A binder for this site on a bacterial RNA methyltransferase had to cover a chemically mixed surface. Prolines and aromatic rings offered nonpolar contact, but they lay among acidic side chains, arginine and loop backbone, polar groups that are costly to take out of water without a new partner. All structures here were computed, and every effect on binding is a prediction drawn from them, not a measurement.

The target sequence: MRKLRHEEIPRPDPKTAHSLSGHPVSVLLDNVRSIYNVGAMFRTSDAALIEKLYLTGITGTPENRGLHKTALGAQDTVRWEYCRDPLPVVQALKRDGYTIGVLEITDCPTPTTDIEESSFPLCLIVGNELHGVREELVAEADVAFEIPQFGAKQSLNVAVAYGIAIFDIVRSYRRYAGLGGHPLPSAAGFEGMRHG

The starting design, a 92-residue minibinder: SAEELAAKRLGEFITLMLAYISVVKKTRRRPVTLEDIAATGRIIQGFADLLKLAPEMEPETLRFAQKLHAKSQRLLPVLIEKYEAQKKASGQ

Structure prediction before any mutation:
Amino acid sequence: MRKLRHEEIPRPDPKTAHSLSGHPVSVLLDNVRSIYNVGAMFRTSDAALIEKLYLTGITGTPENRGLHKTALGAQDTVRWEYCRDPLPVVQALKRDGYTIGVLEITDCPTPTTDIEESSFPLCLIVGNELHGVREELVAEADVAFEIPQFGAKQSLNVAVAYGIAIFDIVRSYRRYAGLGGHPLPSAAGFEGMRHG
Amino acid sequence: SAEELAAKRLGEFITLMLAYISVVKKTRRRPVTLEDIAATGRIIQGFADLLKLAPEMEPETLRFAQKLHAKSQRLLPVLIEKYEAQKKASGQ
């Protein structure tokens, strides 16, 4: 086993990456307060190859330089849109055939590892660091996701929770669609870069 | 064998699921076309045909097919409405 050097790491060409449609998972940020959390979520969203990121309410956008400190260029590869009010966005997505999921503690939780095959395309709502997802958005949800936790503490940083949830969801989609767990754009291309 | 039939029905479900996802994603990116409406009709019929074979399906696959069949049925009038609104706005 050998650690790859930076220049040996396979990556999609930036032009090809921009044109990718992404996994059928969009994400909506409901009043995420910290610009650094938003930037981290951009980076995670790029890595998960999500379809689109909706930035709503008080959630900062790439116009804020603080976002760039943690997004590290992901603000240029992840498709995003700002909307002041999330409710019309959620209602339109639902009408258009999306499943609406919330990452929230509720009385009817589903583990993020247990997403159903019928839940795609999905929009995952991630909420405020202090207040979670607002009640009117929870009321629109078809499913509430909870990250299985085995320790004494139940509070995760929102960007960390998002990273765990989105990769559980994307892995499930890829398993259902027969795409496998590894994001190889071409097996021959990746094999050629790995050194034998 | 029963396992072979269940695998075949699962494959058919996945094909219809991917078709449903494709229609939803495309019609959000660009104006709805008559082909999108026709494809949705075929998806509805495909799920209806698959559900007639319920005894050959795993219980979870059956439940998921029922959910997507219902979703595709609800999607069709939404796409027709969008298509008609687009024609009116374009003067066609």

The binder met the target with two helices. Helix 1 lay against target P24, G97, Y98, F120 and P121, while helix 3 ran from the target's E116–S118 loop to R95 and D96. Each design carried one binder mutation on top of the running best, which at first was the starting design.

The first design carried F64S in helix 3, where the phenylalanine had rested against target E116, E117 and S118. The result was a large predicted gain, and this design became the running best. The serine made a hydrogen bond to target E117. A bulky ring was probably a poor neighbor for this acidic loop, and a small hydroxyl side chain could relieve crowding while giving a carboxylate a polar partner.

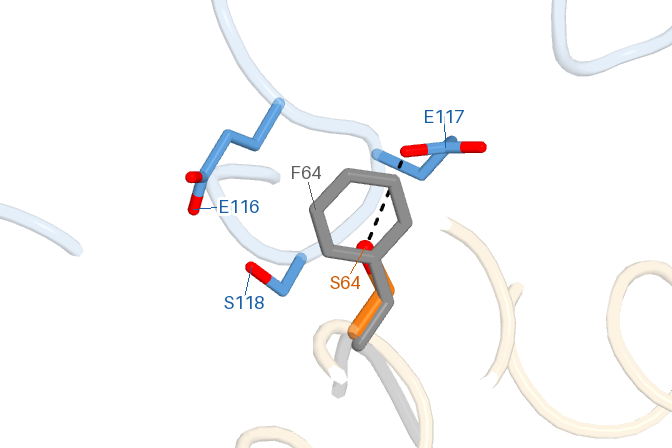
F64S beside target E116, E117 and S118, with the old side chain in gray, the new one in orange and target residues in blue. Only one of the repeated predictions is pictured each time, with dashes for its possible hydrogen bonds; a bond that most other predictions lack is treated as absent in the text.

Farther along helix 3, V78S replaced a valine that lay against target R95. The modelled interaction became much weaker. The binder could not be placed reliably, so the serine's contacts were unknown. Valine may have been needed to cover the hydrocarbon part of the arginine side chain, or to support the binder's own helix packing.

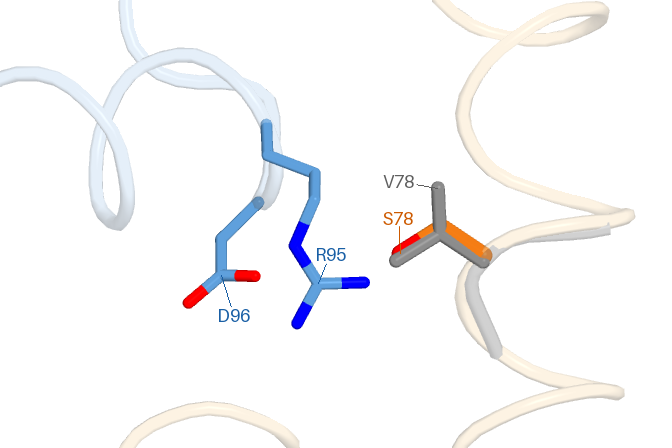
V78S overlaid on the earlier design's pose, with target R95 and D96.

R63Y exchanged a helix 3 arginine, salt-bridged to target E116, for a tyrosine. Predicted binding was essentially unchanged, and the mutation was not kept. The tyrosine only grazed E116, which suggested that this particular ion pair had contributed little, as is common for charges exposed to water.

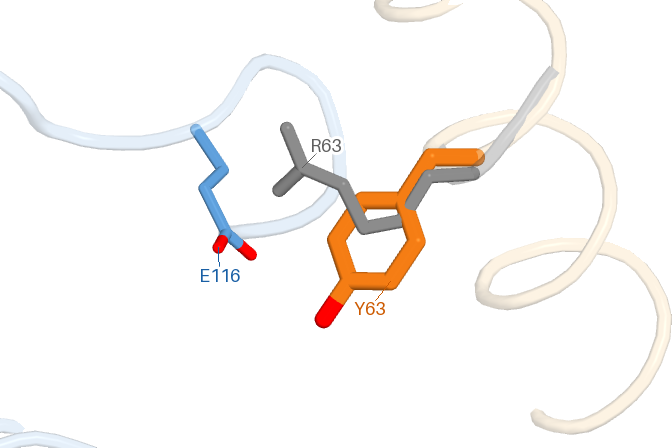
R63Y next to target E116.

In helix 1, L18Y enlarged a leucine that made only glancing contact with target Y173 and A177 in the running best. A large predicted loss followed. The tyrosine leaned on A177 and hydrogen-bonded to its backbone, but binder M17 lost contact with target Y176. Fitting the larger ring may have disturbed nearby packing by more than the new bond could repay.

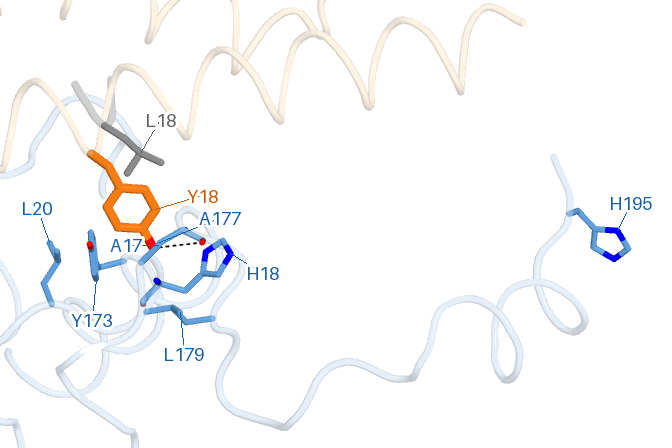
L18Y among target residues including Y173, A177 and L179.

L75K put a positive charge on helix 3, in place of a leucine that just brushed target D96. The modelled interaction got weaker. The lysine lay along D96 and hydrogen-bonded to its backbone, without forming a salt bridge to the carboxylate. Partly shielding a charge from water with no opposite charge to pair with could explain the cost.

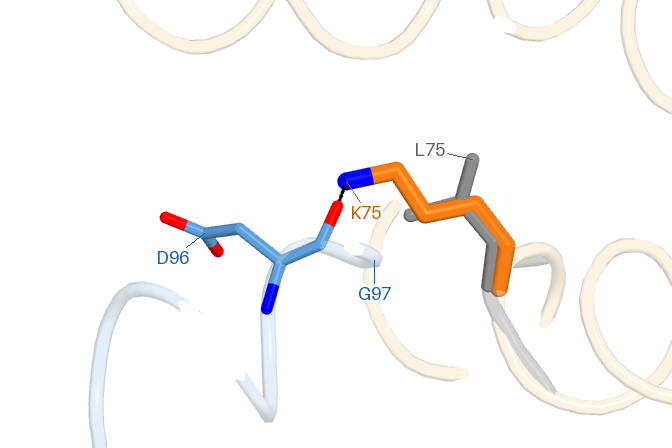
L75K with target D96 and G97.

L68S shortened a helix 3 leucine that sat against target S118. Predicted binding held about level, and the running best stayed as it was. The serine scarcely reached S118, and binder M17 again came away from target Y176. Neither contact seemed essential, so the lost M17 contact alone was unlikely to explain the L18Y result.

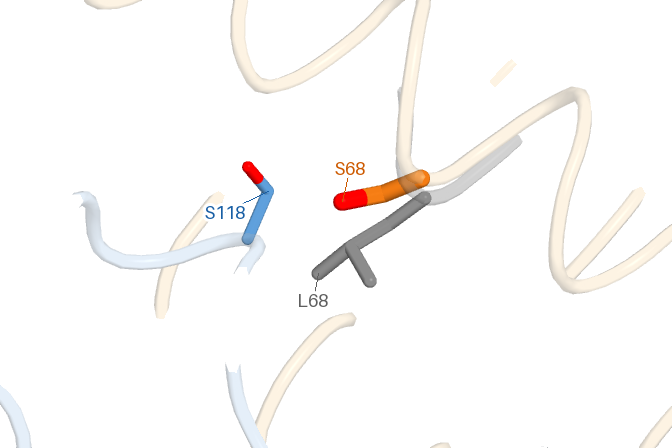
L68S beside target S118.

With L75Y, an aromatic ring replaced the helix 3 leucine at the fringe of target D96. This gave a predicted loss. The tyrosine pressed against D96 and binder L18 settled onto target A177, while binder V24 lost contact with target G97. Both replacements at position 75 had increased contact with D96 and fared worse, so a longer side chain here may have interfered with the seating of the helices.

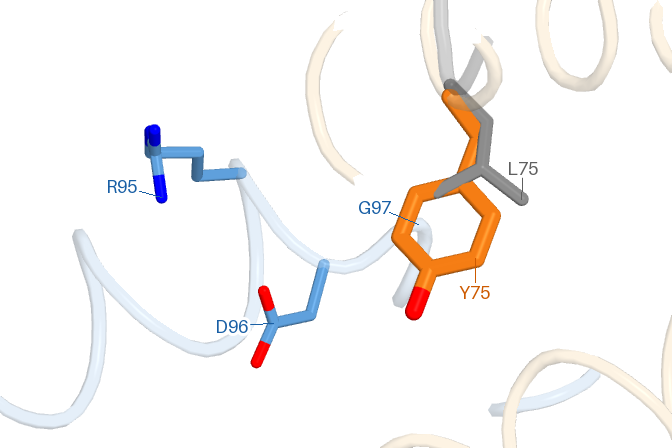
L75Y with target R95, D96 and G97.

S64Y changed the helix 3 serine that hydrogen-bonded to target E117. The modelled interaction weakened sharply. The tyrosine covered target E116, E117 and S118 much as the original phenylalanine had, the binder shifted on the target, and binder M17 parted from target Y176. A hydroxyl apparently could not compensate for putting a ring back against this loop.

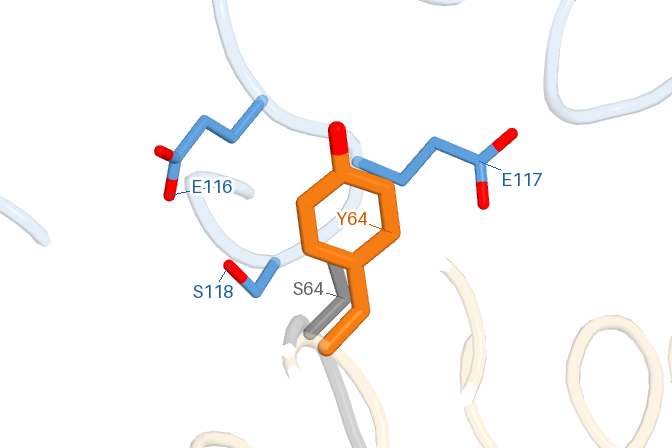
S64Y beside target E116, E117 and S118.

R28M removed a well-connected helix 1 arginine, which formed a salt bridge with target D96, hydrogen-bonded to Y54 and lay against L93, D96 and Y98. There was no appreciable predicted change, and arginine was retained. Methionine kept only the packing against D96. The contacts did not explain why so much could be given up at so little cost.

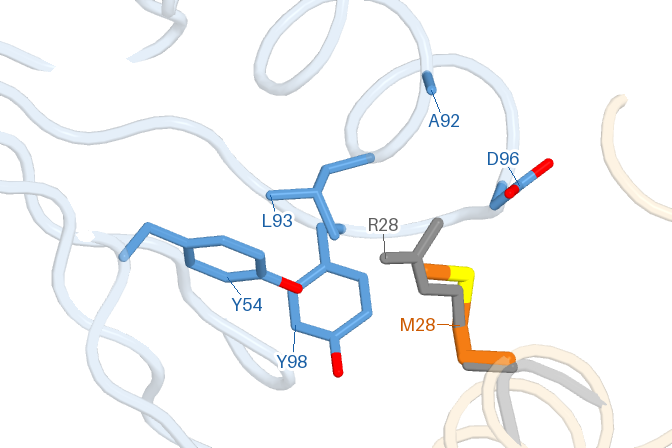
R28M among target Y54, A92, L93, D96 and Y98.

S64W placed tryptophan on helix 3, where serine had its hydrogen bond to target E117. The predicted loss was large, and no dependable bound arrangement emerged. Phenylalanine, tyrosine and tryptophan had now all done much worse than serine, which pointed to limited room for aromatic bulk beside the loop.

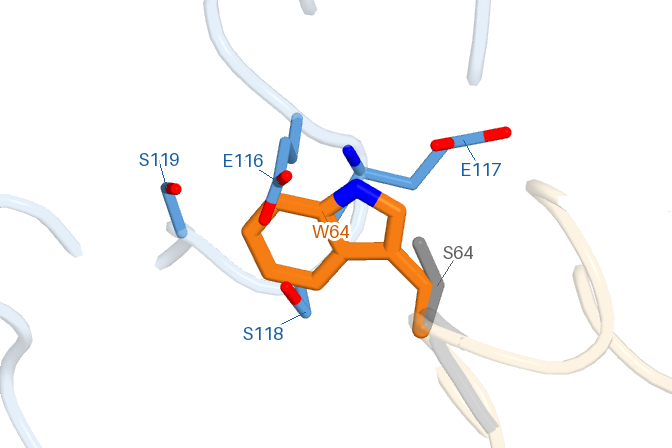
S64W overlaid on the earlier design's pose, with target E116 through S119.

M17R introduced a charge at a helix 1 methionine that touched target E117 and Y176. The modelled interaction got far weaker, leaving the binder's position too uncertain to assign contacts. Although a glutamate was nearby, the spot also bordered aromatic side chains, and it probably suited a flexible nonpolar residue better than a guanidinium group.

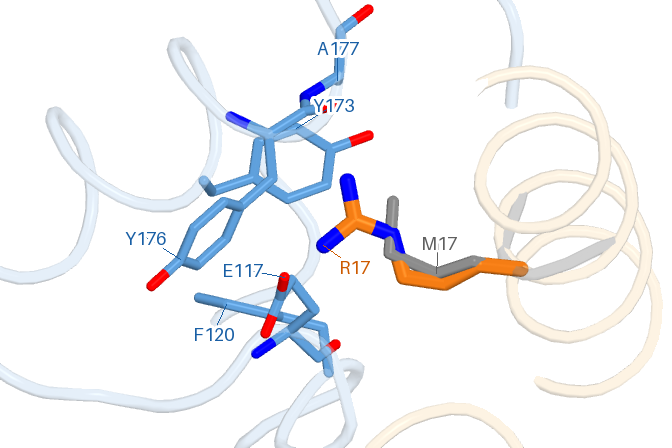
M17R overlaid on the earlier design's pose, with target E117, F120, Y173, Y176 and A177.

Toward the end of helix 3, E81W replaced a glutamate that formed a salt bridge with target R95. The design showed a large predicted loss and yielded no trustworthy complex. Either the missing charge or the added bulk could have been responsible. Together with V78S, it suggested that the surface facing R95 was sensitive to change.

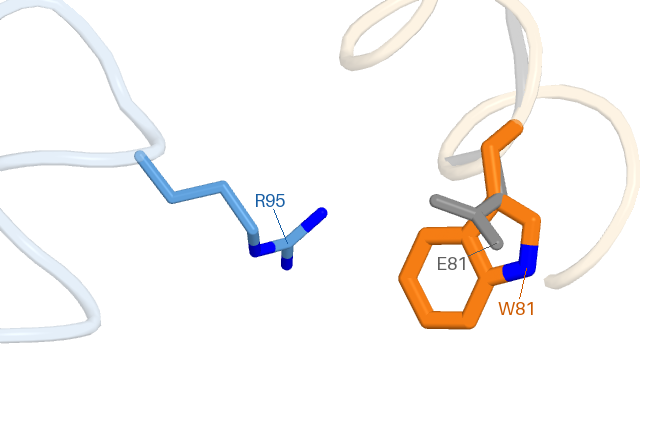
E81W overlaid on the earlier design's pose, with target R95.

L18W put tryptophan at the helix 1 leucine that lightly touched target Y173 and A177. Predicted binding fell steeply, and where the binder sat was unclear. As with tyrosine at this position, the likely problem was size: the leucine's light contact did not seem to mean that there was space for a ring.

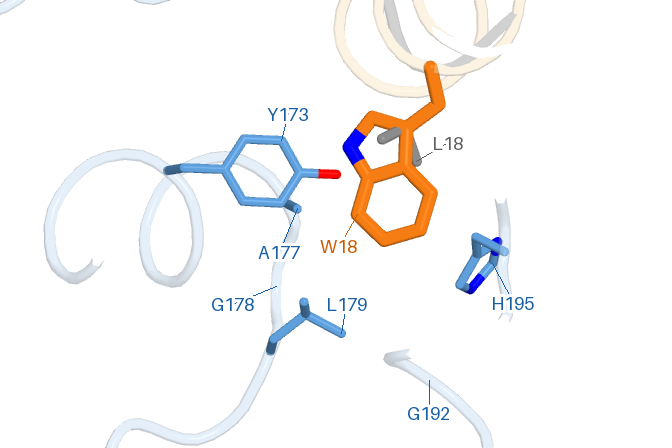
L18W overlaid on the earlier design's pose, with target residues including Y173, A177 and L179.

K25R kept the positive charge of a helix 1 lysine that hydrogen-bonded to the backbone of target G22 and rested against E51. The modelled interaction became much stronger, and the mutation joined F64S in the running best. The arginine bonded to the backbone of both S21 and G22 on the target, lay against P24 and E51, and formed a salt bridge with E51. Its broad guanidinium group can donate hydrogen bonds in several directions, which probably let it satisfy the loop and the carboxylate at once.

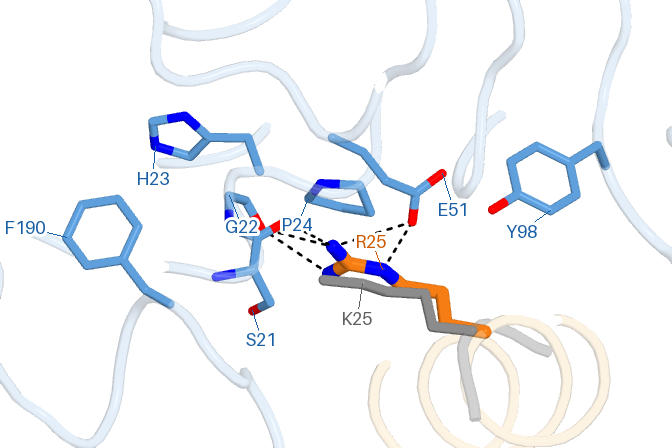
K25R with target residues including S21, G22, P24 and E51.

K67R made the same exchange on helix 3, at a lysine that paired with target E116 and touched S118. The prediction hardly moved, so lysine stayed. Arginine reproduced both the salt bridge and the S118 contact, apparently finding no further partner for its extra hydrogen-bond donors.

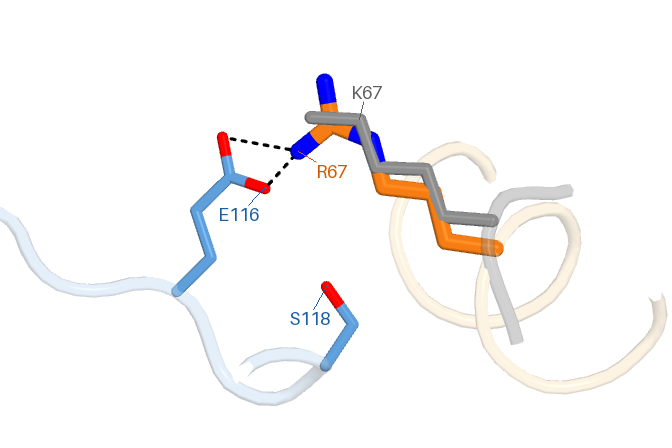
K67R beside target E116 and S118.

F13H substituted a smaller, polar ring for a helix 1 phenylalanine lying against target E117. The modelled interaction was about as strong as before, and the mutation was not carried forward. The histidine hydrogen-bonded to E117, and binder S64 gained a bond to the backbone of target S118. These bonds may only have offset the lost nonpolar contact and the cost of displacing water.

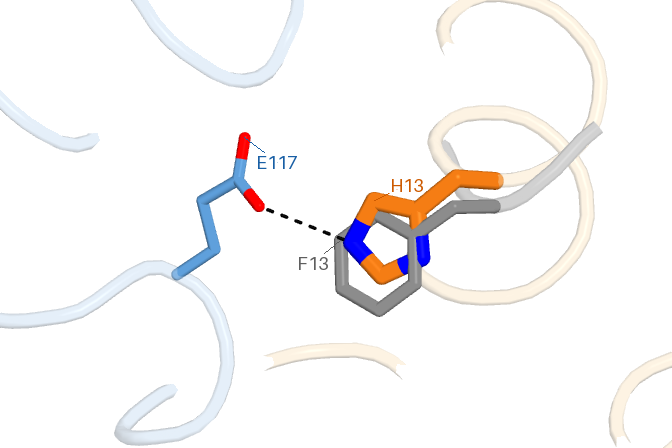
F13H next to target E117.

I14R lengthened and charged a helix 1 residue that had only skimmed target Y176. It brought a predicted gain and entered the running best. The arginine formed a salt bridge with target E117, lay along Y176 and hydrogen-bonded to that residue's backbone, so its reach probably let it link two parts of the site. Binder S64 lost its own bond to E117, hinting that serine's value there lay largely in being small.

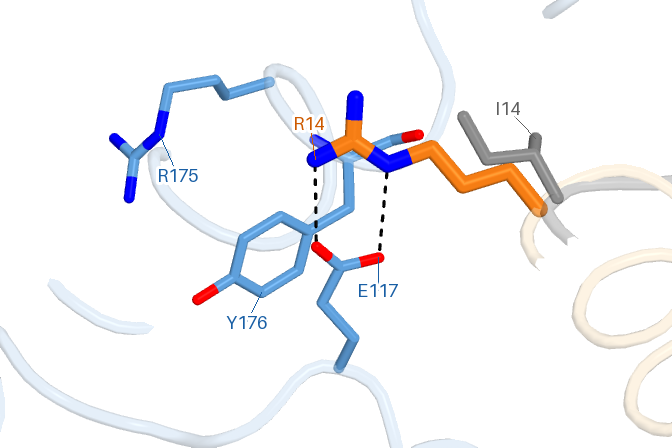
I14R with target E117, R175 and Y176.

K82R altered a helix 3 lysine that was salt-bridged to target D96 and close to the like charge of target R95. Predicted binding stayed much the same, and the running best kept its lysine. The arginine preserved the salt bridge without the close approach to R95, while binder L18 lost contact with target Y173. These differences may have been minor, or may have cancelled.

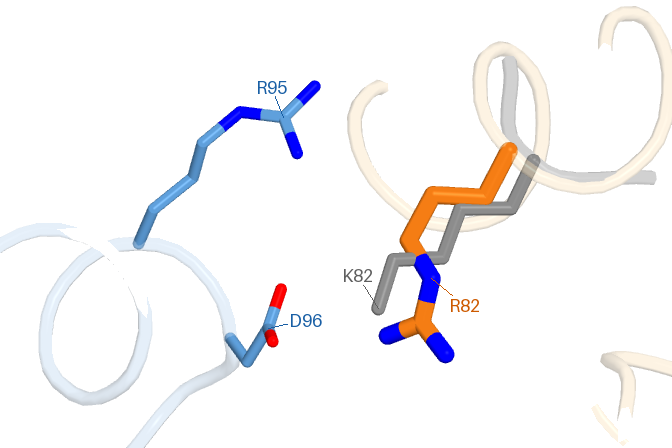
K82R beside target R95 and D96.

The best design overall combined F64S, K25R and I14R, with a confidently modelled interface and a large predicted gain over the start. Its sequence: SAEELAAKRLGEFRTLMLAYISVVRKTRRRPVTLEDIAATGRIIQGFADLLKLAPEMEPETLRSAQKLHAKSQRLLPVLIEKYEAQKKASGQ

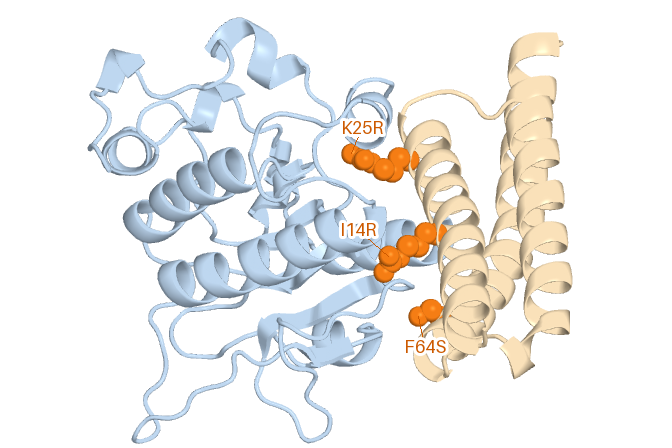
The whole final complex, with the target in pale blue, the binder in pale orange and the side chains changed by I14R, K25R and F64S as orange spheres.

Taken together, the predictions favored a binder with a nonpolar helix 1 face flanked by well-placed arginines. Binder Y20, I21 and V24 covered the patch around target P24, Y98, F120 and P121, although they were never varied. Binder R25 joined the target's S21–G22 backbone to E51, and binder R14 joined target E117 to Y176. Arginine helped where it reached both a carboxylate and backbone, and made no clear difference at binder positions 67 and 82, where it repeated a lysine's salt bridge. On helix 3, the predictions favored a small serine at position 64 beside the acidic loop, with valine at 78 and glutamate at 81 retained near target R95. Moderately sized nonpolar residues were preferred at binder M17, L18 and L75, whereas positions 13, 28, 63 and 68 each tolerated the one replacement tried. The changes to avoid in the binder, on these predictions, were aromatic rings at 18 and 64, arginine at 17, lysine or tyrosine at 75, serine at 78 and tryptophan at 81.